The target was an anti-sigma factor antagonist from Streptomyces: MNPLAARGPHRVTLATRADCTVITLTGDMDLDHVGPLRTALQEACAAPTAPERVVIDLSRLDFCDSAGLNALLHARSLCEQHRRTLTLTDPGPQFYRLLRITGTDALFDLSYPGTPDGSPDAAR

The starting binder was a 126-residue nanobody: EVQLVESGGGLVQPGGSLRLSCAASGRTFSIYLMAWYRQAPGKGRELVAGITRDGSTDYADSVKGRFTISRDNAKNTLYLQMNSLRPEDTAVYYCAAFDFDPGGGYVGIEFLLMYWGQGTLVTVSS

Here is the predicted structure of the unmutated complex.
Amino acid sequence: MNPLAARGPHRVTLATRADCTVITLTGDMDLDHVGPLRTALQEACAAPTAPERVVIDLSRLDFCDSAGLNALLHARSLCEQHRRTLTLTDPGPQFYRLLRITGTDALFDLSYPGTPDGSPDAAR
Amino acid sequence: EVQLVESGGGLVQPGGSLRLSCAASGRTFSIYLMAWYRQAPGKGRELVAGITRDGSTDYADSVKGRFTISRDNAKNTLYLQMNSLRPEDTAVYYCAAFDFDPGGGYVGIEFLLMYWGQGTLVTVSS
Repeated sequence: MNPLAARGPHRVTLATRADCTVITLTGDMDLDHVGPLRTALQEACAAPTAPERVVIDLSRLDFCDSAGLNALLHARSLCEQHRRTLTLTDPGPQFYRLLRITGTDALFDLSYPGTPDGSPDAAR
Repeated sequence: EVQLVESGGGLVQPGGSLRLSCAASGRTFSIYLMAWYRQAPGKGRELVAGITRDGSTDYADSVKGRFTISRDNAKNTLYLQMNSLRPEDTAVYYCAAFDFDPGGGYVGIEFLLMYWGQGTLVTVSS
């Protein structure tokens, strides 16, 4: 049996566009599920031909612990090292609370594409 | 590293109250950021409340005004006072600690360890 197939549906998808790479997270991002995320981040942030902008779509992320957060923190450093920008879009209230509690919310660019200025949607 | 043990769960009627405790052992409790999570049957884990080292708090919208997180650093204990309980609060409640300094030295913001307790069950039912 393929170990990746035993982990359920696609939790991390990567789509390369002309001006950005979009990584979409679905479900849980913990120690058991973070491996594919690390792989996608390495490709998006460090590959020589990847676009300058990296976008992490959090709209379908249900749960994230320190393993998931550490992967994103590492991606921030990796993107800076390779002169790329990292944006986290549509963080849910639970994920945003994790950032606030840990004091890491100021380290990331957060965006809500459904608003005209990218500000958090009050109806969130 | 730290070991976390929750207690205080049980069966309670809607509108009732419970106080959960989380006893911490190991490294100095006061250095941790602390949180309560919960997991209802068949659902994912949810961050319910958090408290910083200096006592600042944050809550999920679903529990604001009903739940209060607090910490007693002298007793190495985290608390969750749960009032006006509803059936949807039924879950296993987990204590969590966040450690930016897992080896006794600062590792930096890029490395964060999270420790979990074993959980305590709260059932809100008639």

The site comprised two largely helical stretches of the target, roughly S66 to S77 and Q94 to L107, plus loop residues F63 and D65. Target L98, I101 and T102 formed a mostly nonpolar patch beside the basic R97 and R100. The nanobody covered this surface with its framework and all three CDR loops. Numbering is sequential along each chain and follows no antibody scheme.

All structures and outcomes here were computed, and none was confirmed by experiment. Each trial made substitutions in the baseline, the best nanobody up to that point.

## Trial 1: G50T+L112N

G50T+L112N ranked worse than the starting baseline. In CDR2, G50 had only grazed target I101, while L112 in CDR3 lay against target S66 and T102 and made a backbone hydrogen bond to target N70. The variant could not be placed reliably. A polar amide may have been a poor replacement for leucine, but neither substitution was tested alone.

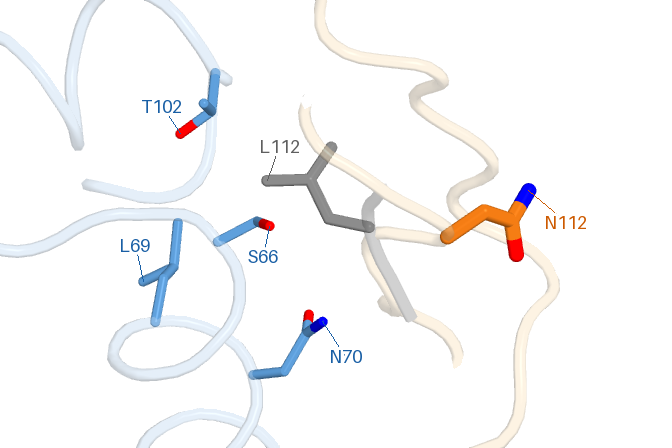
L112N near target S66, L69, N70 and T102, with the variant laid onto the earlier pose, the old side chain gray, the new one orange and target residues blue. In every panel, a dashed line is a polar contact in that particular model; the discussion ignores those that don't recur across predictions.

## Trial 2: G50Y+F100V

G50Y+F100V left the ranking about level, and the baseline stood. Y50 rested on target I101, and V100 in CDR3 kept the phenylalanine's contact with target T102. Elsewhere, binder L112 reached target L69, while binder L33, L47 and D58 lost some packing, so gains and losses may have cancelled.

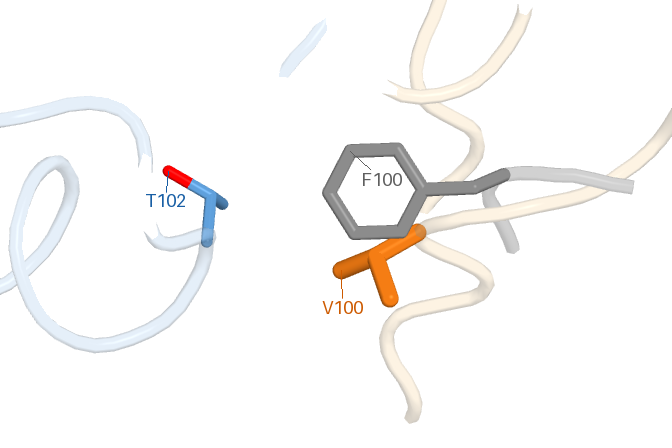
F100V beside target T102.

## Trial 3: D58N+G108L

The calculation disfavored D58N+G108L. D58 in CDR2 had leaned on target R97 and formed a salt bridge with target R100, whereas G108 in CDR3 had no lasting contact. No dependable pose emerged. Losing the charge was a plausible cause, although leucine could also have restricted the loop.

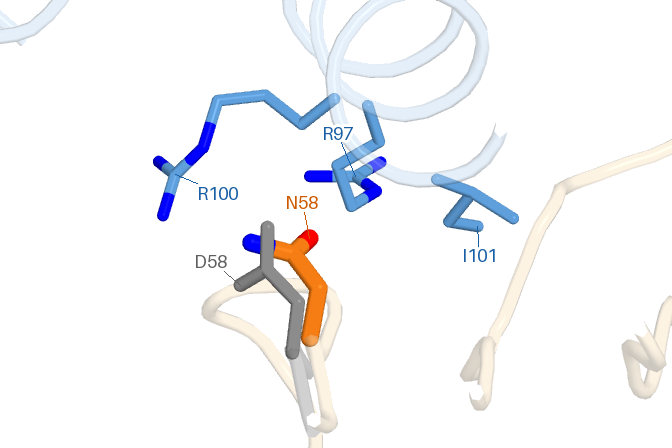
D58N with target R97, R100 and I101.

## Trial 4: F111Y+M114N

With F111Y+M114N, both in CDR3, the modelled interaction got weaker. F111 had just brushed target N70, and M114 had lain along target D65 and S66. Asparagine is shorter and more polar than methionine and may have left a gap, but the variant's placement was too uncertain to tell.

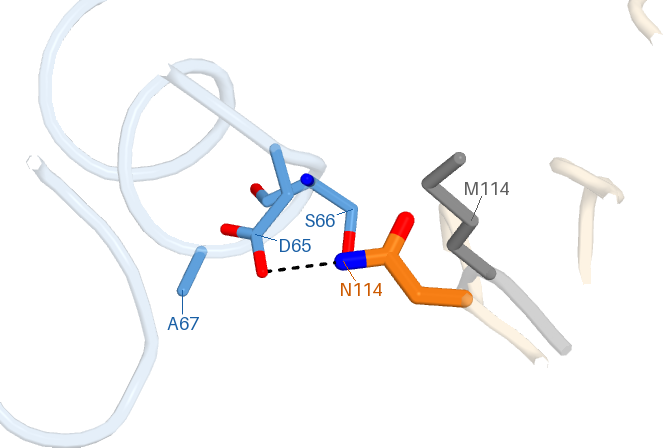
M114N near target D65, S66 and A67.

## Trial 5: F98S+E110P

F98S+E110P was expected to reduce affinity. Within CDR3, F98 had covered target L98, I101 and T102, and E110 had hydrogen-bonded to target S77. The new contacts were unresolved. Serine lacks the ring's nonpolar surface, and proline removes the carboxylate while constraining the backbone, so either could have been responsible.

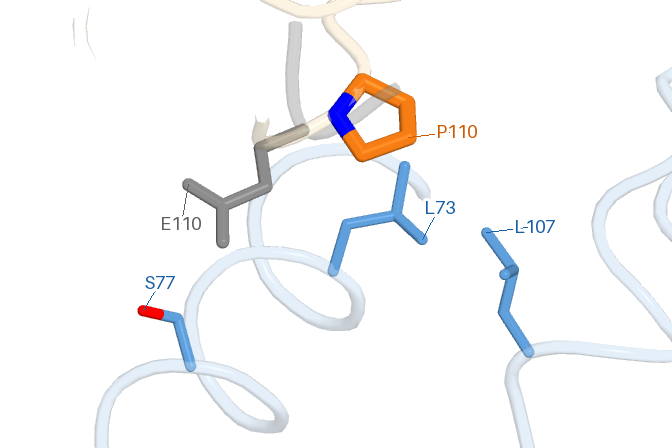
E110P with target L73, S77 and L107.

## Trial 6: L112Y+M114L

L112Y+M114L ranked below the baseline. The original leucine and methionine had both met target S66, also reaching target T102 and D65, respectively. A bulky ring or a shorter, branched chain might have fitted poorly there, though the model offered no trustworthy arrangement to inspect.

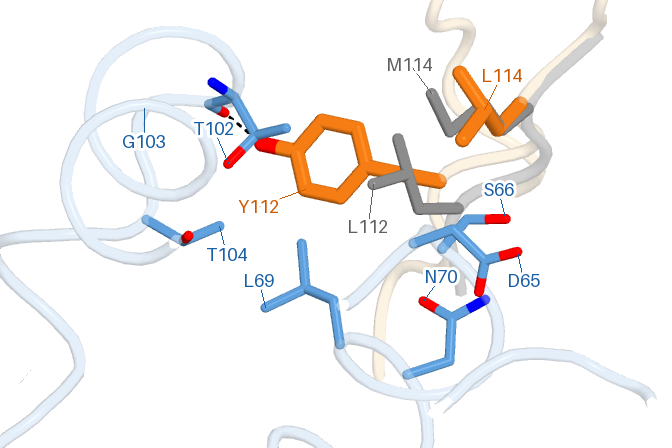
L112Y+M114L among target D65, S66, L69, N70 and T102 to T104.

## Trial 7: I109L+L113F

I109L+L113F made little difference to the ranking and was not kept. I109 in CDR3 had sat against target T104 and L107, whereas L109 only skimmed target N70 and L73. Binder position 113 stayed at the fringe of target S66, and binder F100 gained contact with target T104. The isoleucine's packing therefore seemed replaceable.

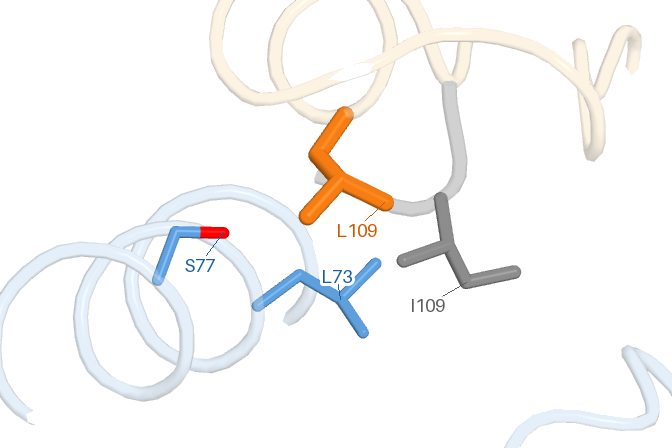
I109L near target L73 and S77, with the old binder laid onto the new pose.

## Trial 8: G50M+F98M

G50M+F98M weakened the modelled interaction. Binder G50 and F98 had both faced target I101, the glycine marginally and the ring as part of its broader cover of the nonpolar patch. A flexible methionine may have replaced that ring poorly, or M50 may have crowded it; no reliable geometry was available to decide.

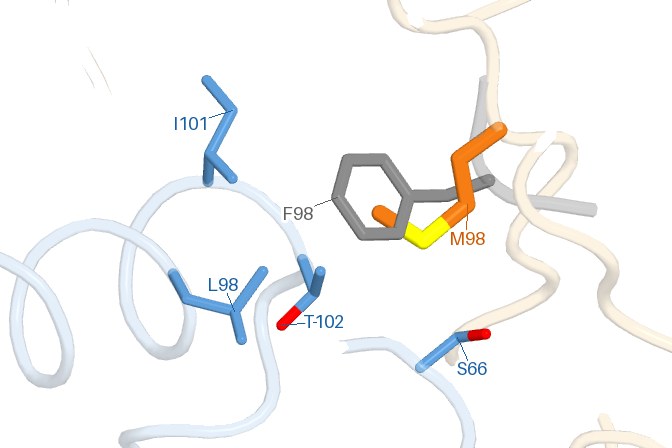
F98M with target S66, L98, I101 and T102.

## Trial 9: G50P+F100D

G50P+F100D ranked about the same, leaving the starting design as baseline. Proline made fuller contact with target I101 than glycine had, while D100 gave up the contact with target T102. Binder R45, L47 and V48 gained backbone hydrogen bonds to target Q94 or R97, as binder Y59 lost its own and some framework packing disappeared. These shifts may have offset one another.

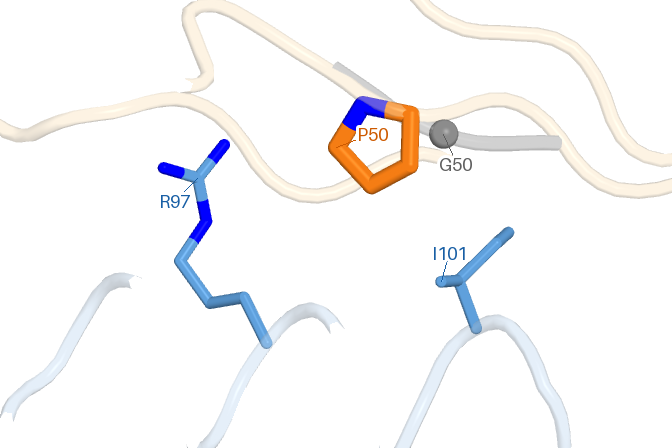
G50P beside target R97 and I101.

## Trial 10: F111Y+M114Q

F111Y+M114Q was favored by the calculation and became the baseline. Y111 settled against target N70, which phenylalanine had scarcely reached. Q114 kept methionine's contact with target S66 and added hydrogen bonds to its side chain and backbone. Among other shifts, binder D58 gained a salt bridge with target R97, and binder F100 moved from target T102 to T104.

Trial 4 differed only in having asparagine at binder position 114, so glutamine's extra methylene probably brought the amide within bonding distance. How much the tyrosine contributed remained open.

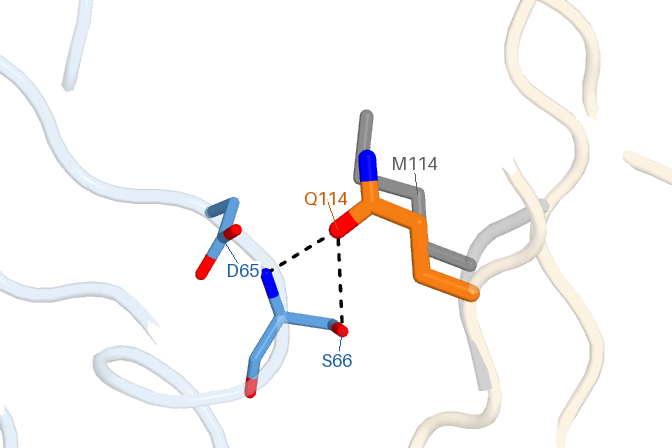
M114Q with target D65 and S66.

## Trial 11: V107G

V107G left the modelled interaction essentially unchanged and was not adopted here. V107 in CDR3 had made glancing contact with target S77, and glycine made no steady contact. A salt bridge appeared between binder E110 and target R76 without lifting the ranking.

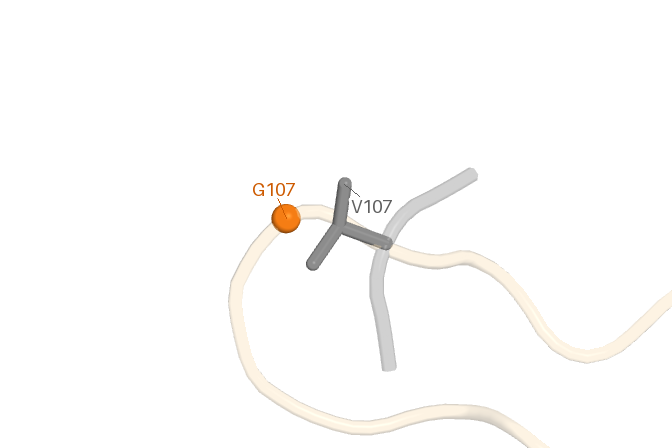
V107G, with no target residue close enough to draw.

## Trial 12: D58N

D58N alone ranked far worse. In this baseline D58 had formed salt bridges with target R97 and R100, and the variant had no well-defined pose. Asparagine is nearly the same size as aspartate but neutral, which pointed to charge as the property that mattered.

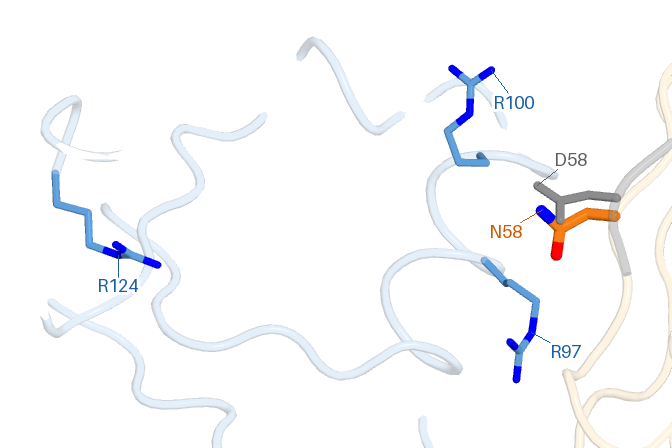
D58N with target R97, R100 and R124.

## Trial 13: Y59V+V107G

Y59V+V107G was expected to enhance affinity, and both substitutions were carried forward. Position 59 in CDR2 was only marginally in touch with target R97 before and after, G107 lost valine's faint contact with target S77, and binder L47 lost a backbone hydrogen bond to target R97. These contacts did not explain the gain. Since V107G alone had been neutral, Y59V seemed responsible, by itself or together with the glycine.

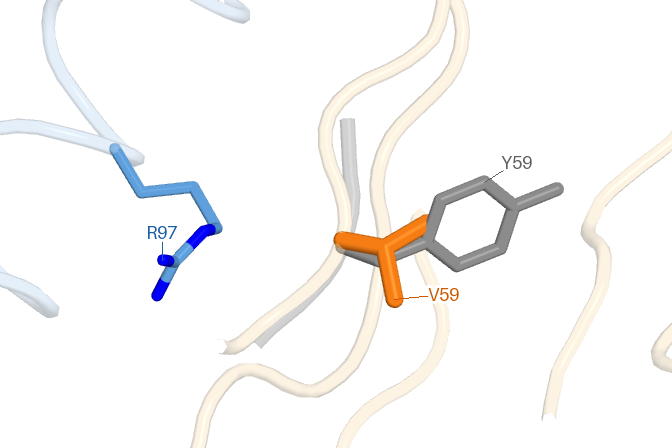
Y59V beside target R97.

## Trial 14: D58N

On the updated baseline, D58N was strongly disfavored. The aspartate had still paired with target R97 and R100, and without it the model again failed to settle on a placement. The repeat supported the need for a negative charge facing these arginines.

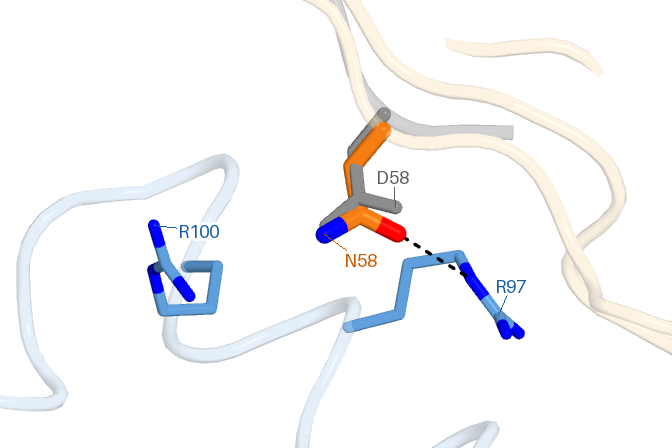
D58N near target R97 and R100.

## Trial 15: G50M+F98L

The modelled interaction got much weaker with G50M+F98L. Binder F98 had pressed against target L98 and T102, with binder G50 at the edge of target I101; the new contacts could not be assigned. Every replacement of F98 had now ranked lower, suggesting a role for the ring, but each came with a second substitution, twice G50M.

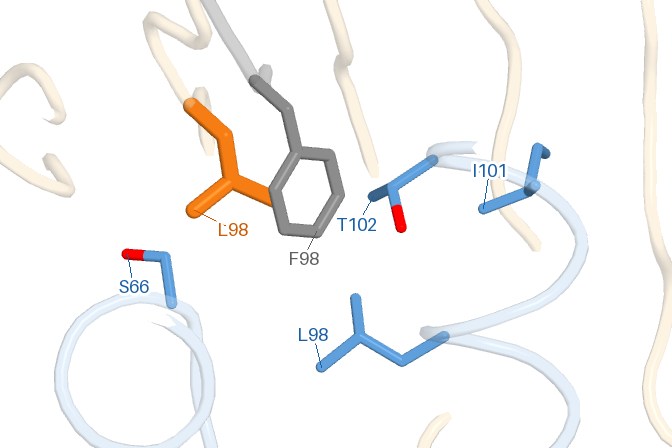
F98L with target S66, L98, I101 and T102.

## Trial 16: Y106T+Q114R

Y106T+Q114R ranked far below the baseline. Y106 in CDR3 had no persistent target contact, whereas Q114 had hydrogen-bonded to the backbone of target S66. The longer, charged arginine may not have suited that spot, though the pose was uncertain and T106 could have altered the loop.

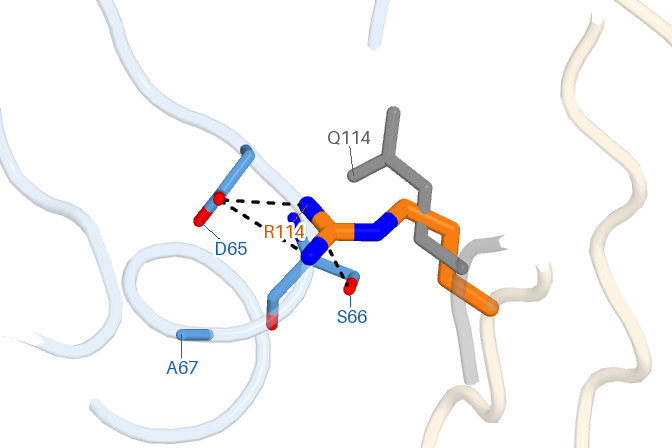
Q114R near target D65, S66 and A67.

## Trial 17: L33A

L33A strengthened the modelled interaction and entered the baseline. L33 in CDR1 had contacted target I101 and T102, and alanine kept only the former. Binder F100 now reached target L73 and L107, and binder L112 reached target L69, although binder D58 lost its salt bridge with target R100. The smaller side chain may have let CDR3 sit more closely against these leucines.

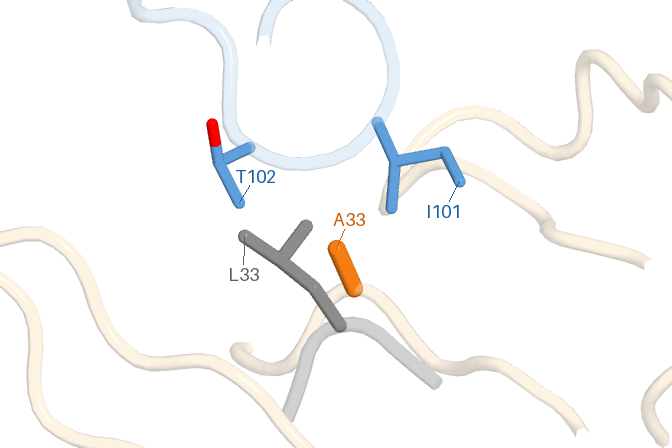
L33A beside target I101 and T102.

## Trial 18: Y111S

The calculation disfavored Y111S, so tyrosine stayed. Y111 had rested against target N70, while serine hardly reached target N70 or L73. A new contact between binder I109 and target H74 did not compensate. Both side chains carry a hydroxyl, so the ring's surface and reach probably made the difference.

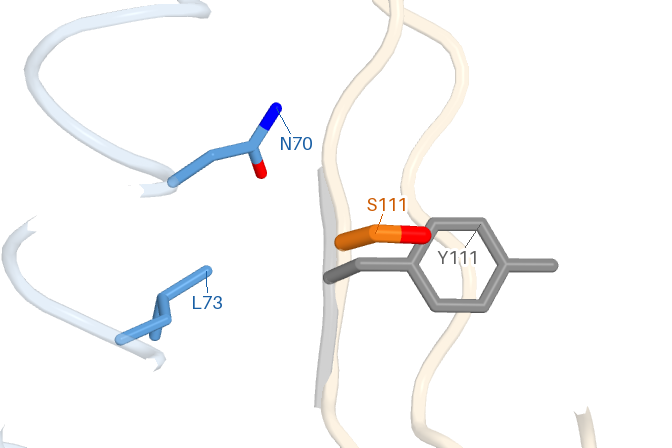
Y111S with target N70 and L73.

## The final design

The best design came from trial 17 and carried L33A+Y59V+V107G+F111Y+M114Q. It ranked far better than the start, and its interface was predicted with moderate confidence.

Its sequence was: EVQLVESGGGLVQPGGSLRLSCAASGRTFSIYAMAWYRQAPGKGRELVAGITRDGSTDVADSVKGRFTISRDNAKNTLYLQMNSLRPEDTAVYYCAAFDFDPGGGYGGIEYLLQYWGQGTLVTVSS

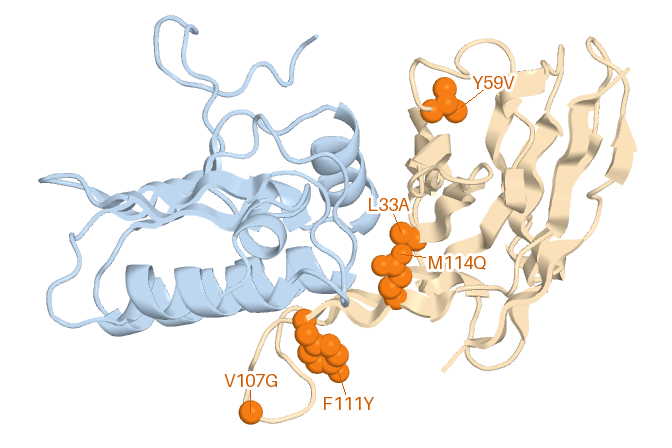
The final complex, with the target pale blue, the binder pale orange and side chains that differ from the start as orange spheres.

## What this target wants from a binder

The predictions favored nonpolar cover for target L98, I101 and T102, supplied mainly by binder L47, F98 and L112, with a small alanine at binder position 33. Framework Y37 and R45 lay against target F63, but were never varied. Binder F100 extended the cover to target L73 and L107, although earlier variants had tolerated its replacement.

Around that patch, the clearest preference was for a negative charge at binder position 58, facing target R97. The calculation also favored an aromatic ring at binder position 111 against target N70, and a neutral amide at 114 long enough to hydrogen-bond to target S66. Valine at binder position 59, alongside G107, was favored for reasons the contacts left unclear.

The changes to avoid, by these predictions, were neutralizing binder D58 and shrinking Y111 to serine. Replacing binder F98 or L112, or putting asparagine, leucine or arginine at 114, also looked unfavorable, though that evidence came only from paired substitutions.